# Self-test: an antibody against ADP-ribosyl-(dinitrogen reductase) hydrolase

Target, ADP-ribosyl-(dinitrogen reductase) hydrolase from Burkholderiales, possibly a single domain of it: MLVISEKIRQKIGDPSHGSVTDREVRECFLNRCGRVVCDDREEHRTDPATVWFVAETHVGRLLKIVYVEDEENIYLKTAYPATKTIQDIFDLHGN
Starting binder, an antibody Fv: VH: EVHLLESGGNLVQPGGSLRLSCAASGFSVRRYSLSWVRQAPGKGLEWVSGVHRLFDEGDYADAVKGRFTITRDNSKNTLYLQMNSLRAEDTAIYYCAKAGDFLTPNGPDSWGQGTLVTVSS VL: DIQMTQSPSSLSASVGDRVTITCQASQDVRYKLAWYQQKPGKAPELRIYDASRLHTGVPSRFSGSGSGTDFTFTISSLQPEDIATYYCQQGRFGQLTFGPGTKVDIK

Structure prediction before any mutation:
């Protein structure tokens, strides 16, 4: 299941973080393509590992989606508009 | 090892109802996106319905919206397709299909052998 | 709904020939395209996903390319066991659409 806590919902919905809605996050999970990028640095192996990808909403808005996963659920950690730099990093490592 | 076993295909009259079952083994239905895909005799493949791994609600092809309902039963490790108001054009072999995990193909990578539904007077 | 077309509808080729099948989507599907092989009386089997990636255990003579609306599936050297019908399938926006199929036979 995709889990978006109230705190995360308020954070991503804030105009200073890009006004991202639950619907837009769901659309990005539906629309994603390619691989995900994970942080597997040894010094930051606090479980669960953080994973991210870039995808479009149904109307073409590009978002970076950051989550952690356990066996049952995916927990959204943050989401915001993907900068050109983040898009380039994803194209290099995620595709 | 992954197996999908469909059952419940039968001969029914137009306007009738039928429930298909897909018993899964070797994986948990909770963890994967699942689909029903049908194939009319001598015809190509047609996606009917699916459930995404991350979401509870099903999705449907326009031809079956409002008549068919997909459900996932995690306790029985089984996928169902409830088919109501059946029509002759619903006659097909119905396949249950499993997509890979989040990092794998955006369509099915494992299929059952299918169950035949015939809608005829 | 996204519609899919395939060309040709059927073909015959000799063992060892290069076979090319094309698939077109009615709108941009990005890389969300897969190719399936189906033999008579059998369920389909995945060959290519994400337009160009080989599914596990698929021989390297199979390949796929393209993005957006135009896609190509190639068998570099046709083998007798490759006789089947081949379907493309798009998966953008969470729904799936299959192409009408291409029947491949040996001369």
């Amino acid at each position: 299941m995709l889990v978006i806590s109230e705190k995360i919902r308020q954070k991503i919905g804030d105009p200073s973080h890009g006004s991202v809605t639950d619907r837009e996050v769901r659309e990005c999970f539906l629309n994603r393509c390619g691989r995900v990028v994970c942080d597997d640095r040894e010094e930051h192996r606090t479980d669960p590992a953080t994973v991210w990808f870039v995808a479009e909403t149904h109307v073409g808005r590009l978002l970076k989606i950051v989550y952690v996963e356990d066996e049952e659920n995916i927990y959204l950690k943050t989401a915001y508009p993907a900068t050109k730099t983040i898009q380039d990093i994803f194209d290099l490592h995620g595709n | 090892e992954v197996h999908l076993l469909e059952s419940g295909g039968n001969l029914v009259q137009p306007g009738g109802s039928l429930r298909l079952s897909c018993a899964a083994s070797g994986f948990s239905v909770r963890r994967y996106s699942l689909s029903w895909v049908r194939q009319a005799p001598g015809k190509g493949l047609e996606w009917v319905s699916g459930v995404h791994r991350l979401f509870d609600e099903g999705d449907y092809a326009d031809a079956v919206k409002g008549r068919f309902t997909i459900t996932r039963d995690n306790s029985k490790n089984t996928l169902y397709l409830q088919m109501n108001s059946l029509r002759a054009e619903d006659t097909a072999i119905y396949y249950c299909a499993k997509a890979g995990d989040f990092l794998t193909p955006n369509g099915p990578d494992s299929w059952g052998q299918g169950t035949l539904v015939t809608v005829s007077s | 709904d996204i519609q899919m077309t395939q060309s040709p509808s059927s073909l015959s080729a000799s063992v060892g020939d290069r076979v090319t099948i094309t698939c077109q989507a009615s709108q941009d599907v990005r890389y969300k395209l897969a190719w399936y092989q189906q033999k008579p009386g059998k369920a389909p089997e995945l060959r290519i996903y994400d337009a160009s990636r080989l599914h596990t255990g698929v021989p390297s003579r199979f390949s796929g390319s393209g993005s957006g609306t135009d896609f190509t599936f190639t068998i570099s050297s046709l083998q007798p066991e490759d006789i089947a019908t081949y379907y493309c399938q798009q998966g953008r926006f969470g729904q799936l659409t299959f192409g009408p199929g291409t029947k491949v036979d040996i001369k």

Residues are numbered sequentially along each chain shown. All structures here are modelled, and whether a mutation raises, lowers or preserves binding is likewise a computed judgment, not a measurement.

The site combines a hydrophobic surface (the target's Leu2, Phe29, Leu30, Val36, Tyr67 and Ile74) with charged residues: Arg26, Arg32 and Arg35 are positive, while Glu56, Glu69, Glu71 and Glu72 are negative. In the starting model, heavy-chain Leu54, Phe55 and Leu103 cover hydrophobic parts, and the light chain sits over Asn31, Cys33, Glu56 and His58.

Each design below mutates the incumbent, the best design so far. Guess before reading the result.

## 1. Heavy-chain Leu54 and light-chain Phe93

Claim: heavy-chain Leu54 to Tyr with light-chain Phe93 to Tyr is a better binder than the incumbent. Agree or disagree? Leu54 packs against the target's Phe29 and Ile74, and its backbone bonds to Leu2. Phe93 rests on His58.

Result: Disagree; predicted binding is about equal, and the incumbent stays. Tyr54 keeps those contacts and adds a hydrogen bond to Arg32, while Tyr93 still covers His58. Light-chain Lys32 loses its packing on Asn31 and Cys33, which may offset the gain.

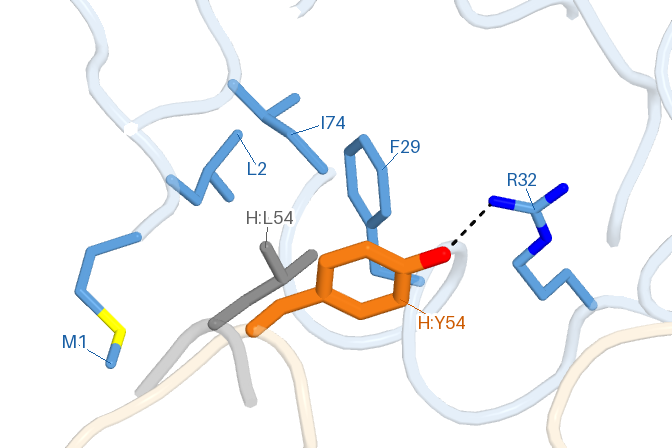
Heavy-chain Leu54 (gray) to Tyr (orange), with the target's Met1, Leu2, Phe29, Arg32 and Ile74 in blue. Each close-up shows one of several predicted models, with close polar atoms joined by dashes; the description keeps to bonds found in a majority of the models.

## 2. Heavy-chain Asn106 and light-chain Lys32, Arg92 and Phe93

Describe the change in predicted affinity from heavy-chain Asn106 to Arg with light-chain Lys32 to Leu, Arg92 to Phe and Phe93 to Gly. Asn106 has no steady contact. Lys32 packs on the target's Asn31 and Cys33 and bonds to the backbone of Leu30 and Arg32, Arg92 pairs with Glu56, and Phe93 covers His58.

Result: Predicted affinity rises, and all four mutations carry forward. Leu32 keeps the packing, Phe92 covers Asn31 and His58, and the backbone of Gly93 bonds to Asn31. Arg106 lies near Arg32, a like charge. Uncharged light-chain side chains probably suit this patch, though the four effects cannot be separated.

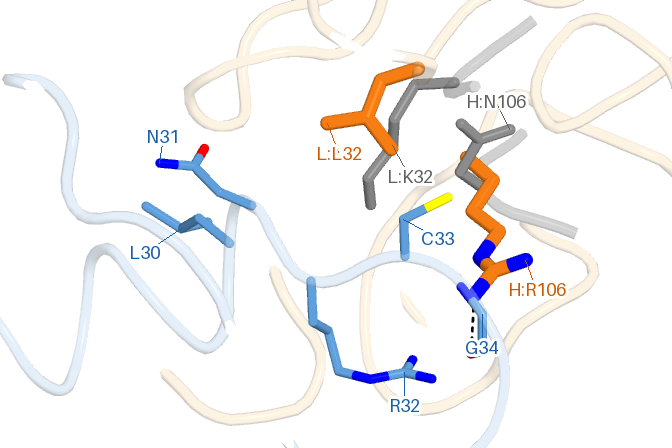
Light-chain Lys32 to Leu and heavy-chain Asn106 to Arg, near the target's Leu30, Asn31, Arg32, Cys33 and Gly34.

## 3. Heavy-chain Phe55 and Leu103, light-chain Arg53 and Gly93

True or false: heavy-chain Phe55 to Arg and Leu103 to Ile, with light-chain Arg53 to Ser and Gly93 to His, would favor binding. Phe55 packs on the target's Leu2, Arg26 and Leu30; Leu103 on Val36. Arg53 grazes Asn95, and Gly93's backbone bonds to Asn31.

Result: False; the mutations are predicted to disfavor binding strongly, and the incumbent stays. The model finds no reliable placement, so there are no new contacts to read. Putting a positive charge near Arg26 in place of an aromatic ring may contribute.

## 4. Heavy-chain His52, Phe55 and Leu103, light-chain Gly94

What is the predicted binding outcome of heavy-chain His52 to Gly, Phe55 to Tyr and Leu103 to Ile, with light-chain Gly94 to Asn? His52 packs on the target's Leu30, which Gly94 only brushes. Phe55 covers Leu2, Arg26 and Leu30, and Leu103 meets Val36.

Result: A large reduction; the incumbent stays. Again the modelled placement is unreliable. Glycine has no side chain to cover Leu30, a possible factor, but the four mutations cannot be told apart.

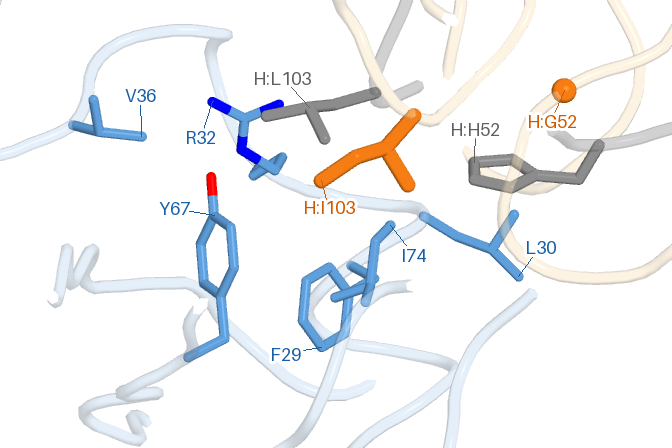
Heavy-chain Leu103 to Ile and His52 to Gly, near the target's Phe29, Leu30, Arg32, Val36, Tyr67 and Ile74.

## 5. Heavy-chain Phe55, Asp101 and Leu103, light-chain Arg53

How would heavy-chain Phe55 to Asn, Asp101 to Glu and Leu103 to Tyr, with light-chain Arg53 to Pro, change engagement with the target? Phe55 covers the target's Leu2, Arg26 and Leu30, and Leu103 covers Val36. Asp101 has no steady contact, and Arg53 grazes Asn95.

Result: It is predicted to weaken engagement greatly, so the incumbent stays. No trustworthy pose emerges. Small, polar asparagine is probably a poor stand-in for phenylalanine beside Leu2 and Leu30.

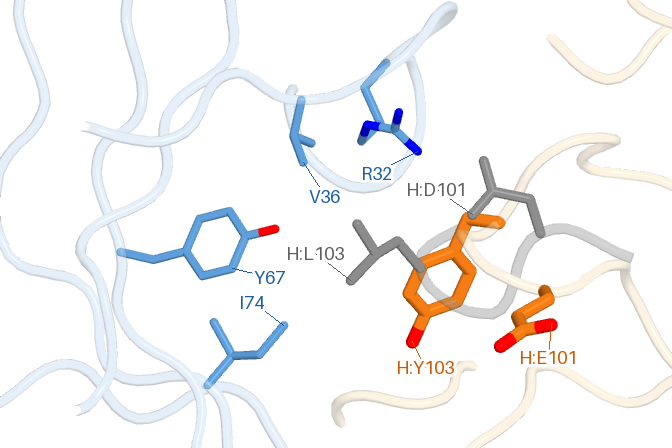
Heavy-chain Leu103 to Tyr and Asp101 to Glu, laid onto the earlier design's pose, near the target's Arg32, Val36, Tyr67 and Ile74.

## 6. Heavy-chain Leu54, light-chain Arg53, Gly93 and Gly94

Is the variant with heavy-chain Leu54 to Val and light-chain Arg53 to Ile, Gly93 to Glu and Gly94 to Ser going to bind the target worse? Leu54 packs on the target's Phe29 and Ile74 and shares a backbone bond with Leu2. Gly93's backbone bonds to Asn31, while Arg53 and Gly94 make only marginal contact with Asn95 and Leu30.

Result: Yes, far worse by prediction; the incumbent stays. With no dependable placement, the contacts cannot explain the drop or assign it to one mutation.

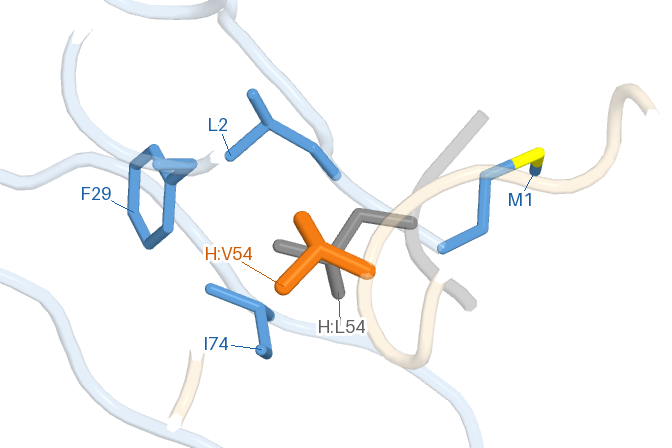
Heavy-chain Leu54 to Val, near the target's Met1, Leu2, Phe29 and Ile74.

## 7. Heavy-chain His52 and light-chain Tyr31

Claim: heavy-chain His52 to Tyr with light-chain Tyr31 to Lys is a better binder than the incumbent. Agree or disagree? His52 packs on the target's Leu30, and Tyr31 lightly touches Cys33.

Result: Agree; it is predicted to bind better, and both mutations carry forward. Tyr52 still covers Leu30 and Lys31 still grazes Cys33. Nearby, heavy-chain Phe102 gains Glu69, Leu103 gains Ile74 and Pro105 gains Leu30. Tyrosine's larger aromatic side chain may suit Leu30 better.

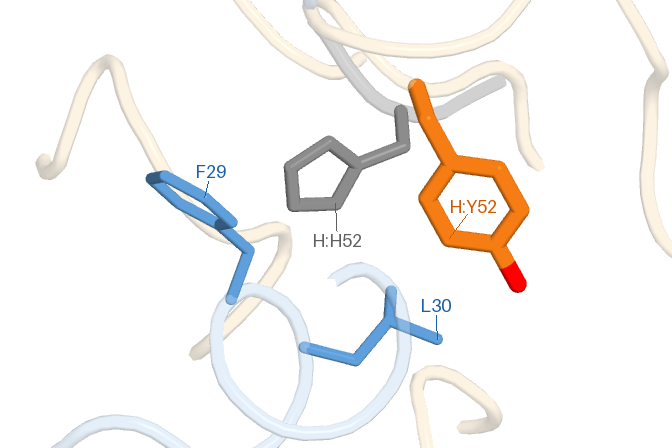
Heavy-chain His52 to Tyr, near the target's Phe29 and Leu30.

## 8. Heavy-chain Val29, Glu57 and Phe102

Describe the change in predicted affinity from heavy-chain Val29 to Leu, Glu57 to Asp and Phe102 to Ser. Val29 has no steady contact, Glu57 forms a salt bridge with the target's Arg26, and Phe102 packs on Glu69.

Result: Predicted affinity rises, and all three mutations carry forward. Asp57 preserves the salt bridge, as its negative charge allows. Leu29 and Ser102 make no steady contact, so the contacts do not account for the gain.

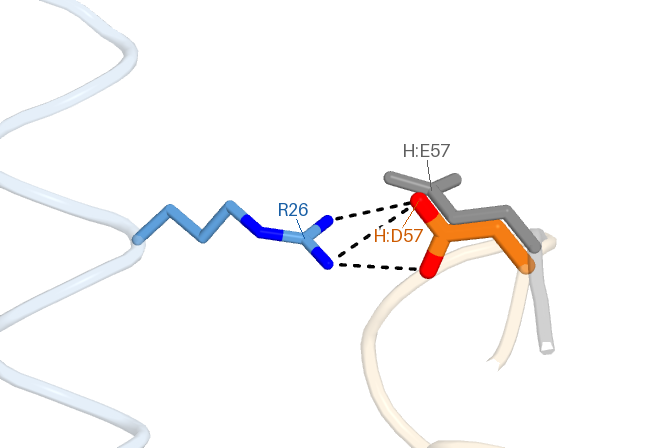
Heavy-chain Glu57 to Asp, near the target's Arg26.

## 9. Heavy-chain Arg30 and Arg106, light-chain Leu32

True or false: heavy-chain Arg30 to Tyr and Arg106 to Trp, with light-chain Leu32 to Arg, would favor binding. Arg30 packs on and pairs with the target's Glu72, Arg106 lies near Arg32, and Leu32 packs on Asn31 and Cys33.

Result: False; binding is predicted to suffer badly, and the incumbent stays. Tyr30 keeps only the packing, and Trp106 makes marginal contacts. Light-chain Arg32 bonds to Asn31's backbone, but Phe92 loses His58. A positive charge at light-chain 32, near the target's Arg32, is a plausible part of the problem.

## 10. Heavy-chain Arg30, Arg53 and Leu54

What is the predicted binding outcome of heavy-chain Arg30 to Asn, Arg53 to Phe and Leu54 to Ile? Arg30 pairs with the target's Glu72 and Arg53 with Glu69. Leu54 packs on Phe29 and Ile74 and shares a backbone bond with Leu2.

Result: A reduction; the incumbent stays. Phe53 packs on Met1 and Ile74, but being uncharged it cannot replace the salt bridge with Glu69, a likely cost. Asn30 hardly reaches Glu72. Ile54 swaps its backbone bond to Arg26, and heavy-chain Asp57 loses its salt bridge there.

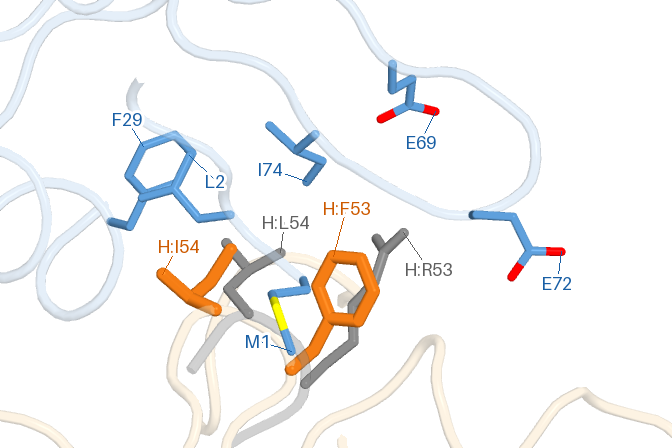
Heavy-chain Leu54 to Ile and Arg53 to Phe, near the target's Met1, Leu2, Phe29, Glu69, Glu72 and Ile74.

## 11. Heavy-chain Arg30 and Phe55, light-chain Asp50

How would heavy-chain Arg30 to Leu and Phe55 to Val, with light-chain Asp50 to Gly, change engagement with the target? Arg30 pairs with the target's Glu72. Phe55 covers Leu2, Arg26 and Leu30. Asp50 packs on Cys33 and bonds to Gly34's backbone.

Result: It is predicted to weaken engagement greatly, and the incumbent stays. Val55 has no steady contact, Gly50 loses its bond, and Leu30 retains only packing. Valine is probably too small to replace phenylalanine here.

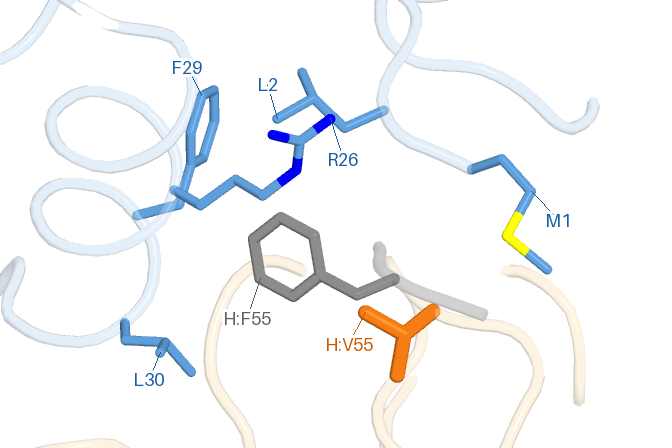
Heavy-chain Phe55 to Val, near the target's Met1, Leu2, Arg26, Phe29 and Leu30.

## 12. Heavy-chain Arg31, Tyr52 and Asp101, light-chain Gly94

Is the variant with heavy-chain Arg31 to Pro, Tyr52 to Glu and Asp101 to Ser, plus light-chain Gly94 to Tyr, going to bind the target worse? Arg31 bonds to the backbone of the target's Glu71, Tyr52 packs on Leu30, and Asp101 pairs with Arg32. Gly94 just reaches Leu30.

Result: Yes, far worse by prediction; the incumbent stays. The binder's pose shifts. Tyr94 gains Leu30 and His58, but Pro31 has no steady contact, and Glu52 and Ser101 barely reach Arg32. Uncharged serine cannot keep the salt bridge, which may contribute.

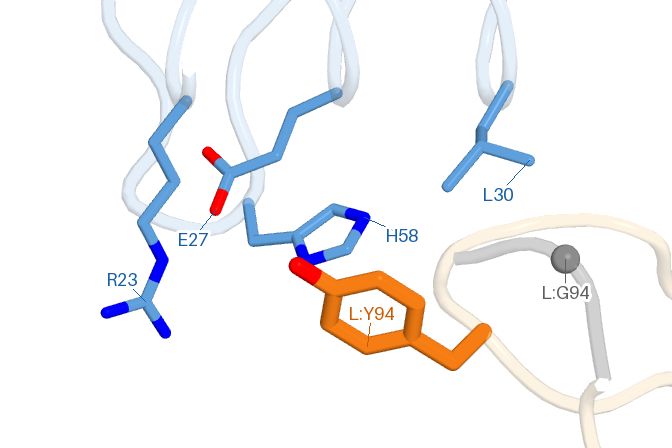
Light-chain Gly94 to Tyr, near the target's Arg23, Glu27, Leu30 and His58.

## 13. Heavy-chain Leu103 and Thr104, light-chain Asp50

Claim: the variant with heavy-chain Leu103 to Ile and Thr104 to Gln, plus light-chain Asp50 to Leu, is a better binder than the incumbent. Agree or disagree? Leu103 packs on the target's Arg32, Tyr67 and Ile74. Thr104 packs on Leu30 and bonds to Arg32 and Phe29's backbone. Asp50 bonds to Gly34's backbone.

Result: Disagree; it is predicted to bind far worse, and the incumbent stays. Ile103 keeps its contacts and adds Phe29, while Gln104 bonds to Arg32's backbone instead. Leu50 still packs on Cys33 but, being nonpolar, cannot replace the bond to Gly34, a probable cost.

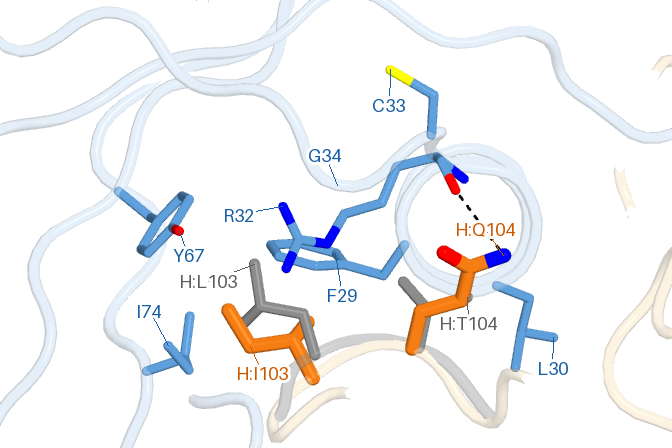
Heavy-chain Leu103 to Ile and Thr104 to Gln, near the target's Phe29, Leu30, Arg32, Cys33, Gly34, Tyr67 and Ile74.

## 14. Heavy-chain Arg30, Thr104 and Gly107, light-chain Gln95

Describe the change in predicted affinity from heavy-chain Arg30 to Ser, Thr104 to Gly and Gly107 to Ser, with light-chain Gln95 to Arg. Arg30 pairs with the target's Glu72; Thr104 contacts Phe29, Leu30 and Arg32. Gly107 and Gln95 have no steady contact.

Result: Predicted affinity rises, and all four mutations carry forward. Ser30 loses Glu72, and Gly104 merely touches Phe29. Elsewhere, heavy-chain Leu103 gains Phe53, and Arg106 gains Cys33 and a bond to Gly34's backbone. These gains may outweigh the losses.

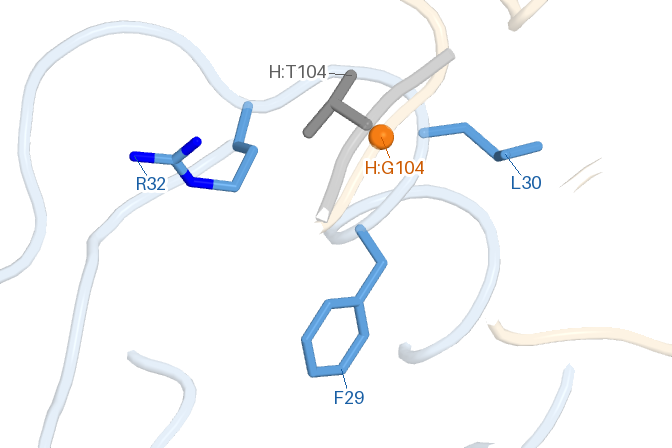
Heavy-chain Thr104 to Gly, near the target's Phe29, Leu30 and Arg32.

## 15. Heavy-chain Leu54 and Arg106

True or false: heavy-chain Leu54 to Gln with Arg106 to Trp would favor binding. Leu54 packs on the target's Phe29 and Ile74 and shares a backbone bond with Leu2. Arg106 packs on Arg32 and Cys33 and bonds to Gly34's backbone.

Result: False; the pair is predicted to disfavor binding, and the incumbent stays. Gln54 keeps the backbone bond and Phe29 but drops Ile74. Trp106 only skims Leu30, and heavy-chain Leu103 loses several contacts. Polar glutamine probably suits this hydrophobic spot poorly.

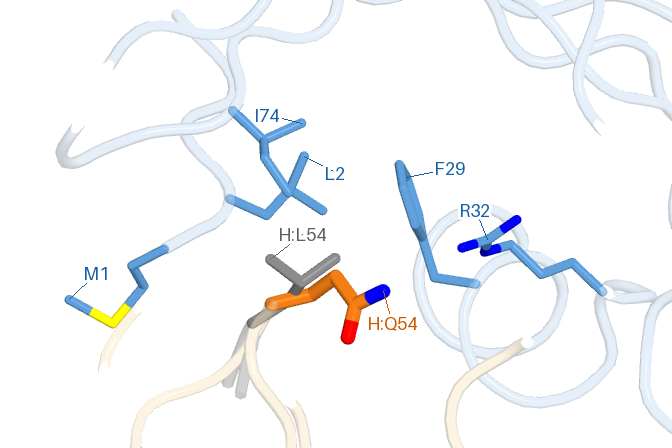
Heavy-chain Leu54 to Gln, near the target's Met1, Leu2, Phe29, Arg32 and Ile74.

## 16. Heavy-chain Ser28, Leu34 and Gly100

What is the predicted binding outcome of heavy-chain Ser28 to Thr, Leu34 to Met and Gly100 to Arg? None of the three old residues holds a steady target contact.

Result: No meaningful shift; the incumbent stays. The new residues make no steady contact either. Heavy-chain Arg31 loses its salt bridge with the target's Glu69, and Phe55 and Leu103 each lose a contact, yet the prediction barely moves; the contacts do not explain why.

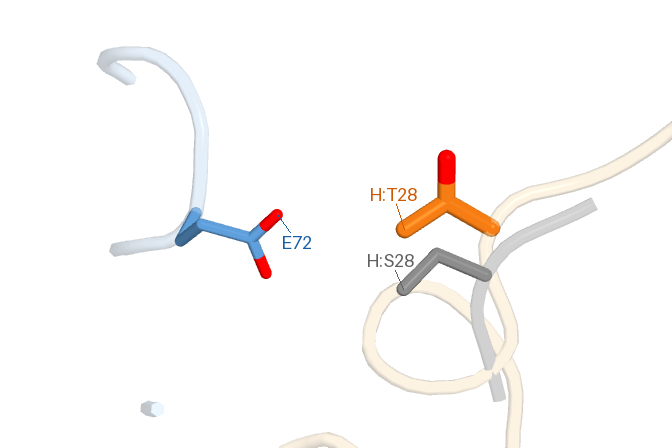
Heavy-chain Ser28 to Thr, near the target's Glu72.

## 17. Heavy-chain Tyr52, Pro105 and Arg106, light-chain Phe92

How would heavy-chain Tyr52 to Asp, Pro105 to Leu and Arg106 to Asn, with light-chain Phe92 to Tyr, change engagement with the target? Tyr52 packs on the target's Arg26 and Leu30, and Pro105 on Leu30. Arg106 packs on Arg32 and Cys33 and bonds to Gly34's backbone. Phe92 covers Asn31 and His58.

Result: It is predicted to weaken engagement greatly, and the incumbent stays. Asp52 gains a salt bridge with Arg26, and Asn106 bonds to Arg32's backbone. However, Leu105 has no steady contact and Tyr92 loses His58. Charged aspartate is probably a poor partner for Leu30.

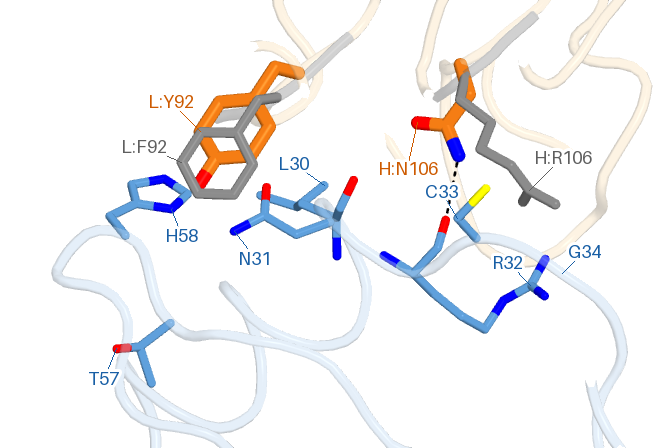
Heavy-chain Arg106 to Asn and light-chain Phe92 to Tyr, near the target's Leu30, Asn31, Arg32, Cys33, Gly34, Thr57 and His58.

## 18. Heavy-chain Phe55, Asp101 and Leu103, light-chain Asp50

Is the variant with heavy-chain Phe55 to Asp, Asp101 to Thr and Leu103 to Val, plus light-chain Asp50 to Thr, going to bind the target worse? Phe55 covers the target's Leu2, Arg26, Phe29 and Leu30. Asp101 pairs with Arg32, Leu103 covers Phe29, Arg32, Phe53 and Tyr67, and Asp50 bonds to Gly34's backbone.

Result: Yes, far worse by prediction; the incumbent stays. Asp55 pairs with Arg26 but loses the hydrophobic packing, which its charge suits badly. Thr101 loses its salt bridge, Val103 loses Phe53 and Tyr67, and Thr50 loses its bond.

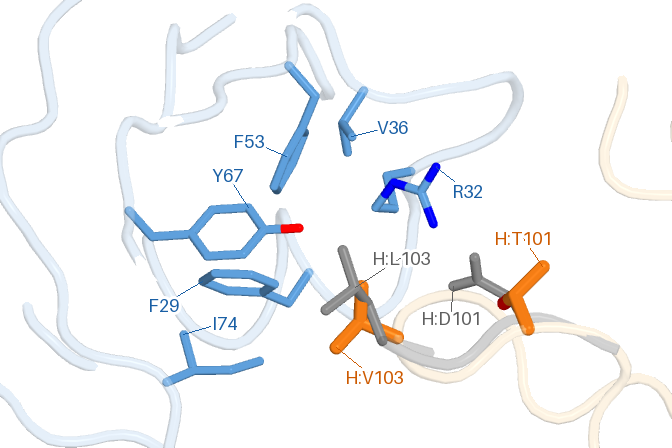
Heavy-chain Leu103 to Val and Asp101 to Thr, near the target's Phe29, Arg32, Val36, Phe53, Tyr67 and Ile74.

## The final design

The overall best is design 14, which includes the mutations carried forward from designs 2, 7 and 8. It is predicted to bind far better than the start.

Final binder: VH: EVHLLESGGNLVQPGGSLRLSCAASGFSLSRYSLSWVRQAPGKGLEWVSGVYRLFDDGDYADAVKGRFTITRDNSKNTLYLQMNSLRAEDTAIYYCAKAGDSLGPRSPDSWGQGTLVTVSS VL: DIQMTQSPSSLSASVGDRVTITCQASQDVRKLLAWYQQKPGKAPELRIYDASRLHTGVPSRFSGSGSGTDFTFTISSLQPEDIATYYCQQGFGGRLTFGPGTKVDIK

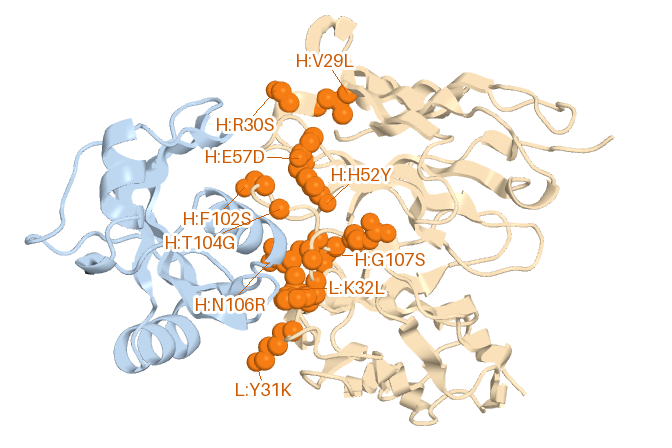
The whole final complex, with the target pale blue, the binder pale orange, and side chains that differ from the start as orange spheres.

## What this target wants from a binder

The predictions favor a hydrophobic core on the heavy chain. Phe55 covers the target's Leu2, Phe29 and Leu30, and Leu103 reaches Phe29, Phe53 and Tyr67. Every replacement tried at either position belongs to a design predicted far worse, even similar residues such as Tyr55 or Ile103. Leu54 is less strict: Tyr appears in a design that holds level, while Val, Ile and Gln appear in weaker ones. At 52, an aromatic is favored over Gly, Glu or Asp.

Around that core, charge should match. Heavy-chain Arg53 faces Glu69, Asp57 faces Arg26, and Asp101 faces Arg32. Heavy-chain Arg106 and light-chain Asp50 both bond to Gly34's backbone, and their replacements appear only in weaker designs. On the light chain, Leu32 and Phe92 suit the Asn31, Cys33 and His58 patch, while Gly93 and Gly94 are best left small.

Some contacts look expendable: heavy-chain Arg30, Phe102 and Thr104 all give way in designs predicted better. What to avoid is charge or lost bulk at heavy-chain 55, acids at 52, and extra positive charge at light-chain 32. Because mutations always arrive together, these are leanings, not proven single effects.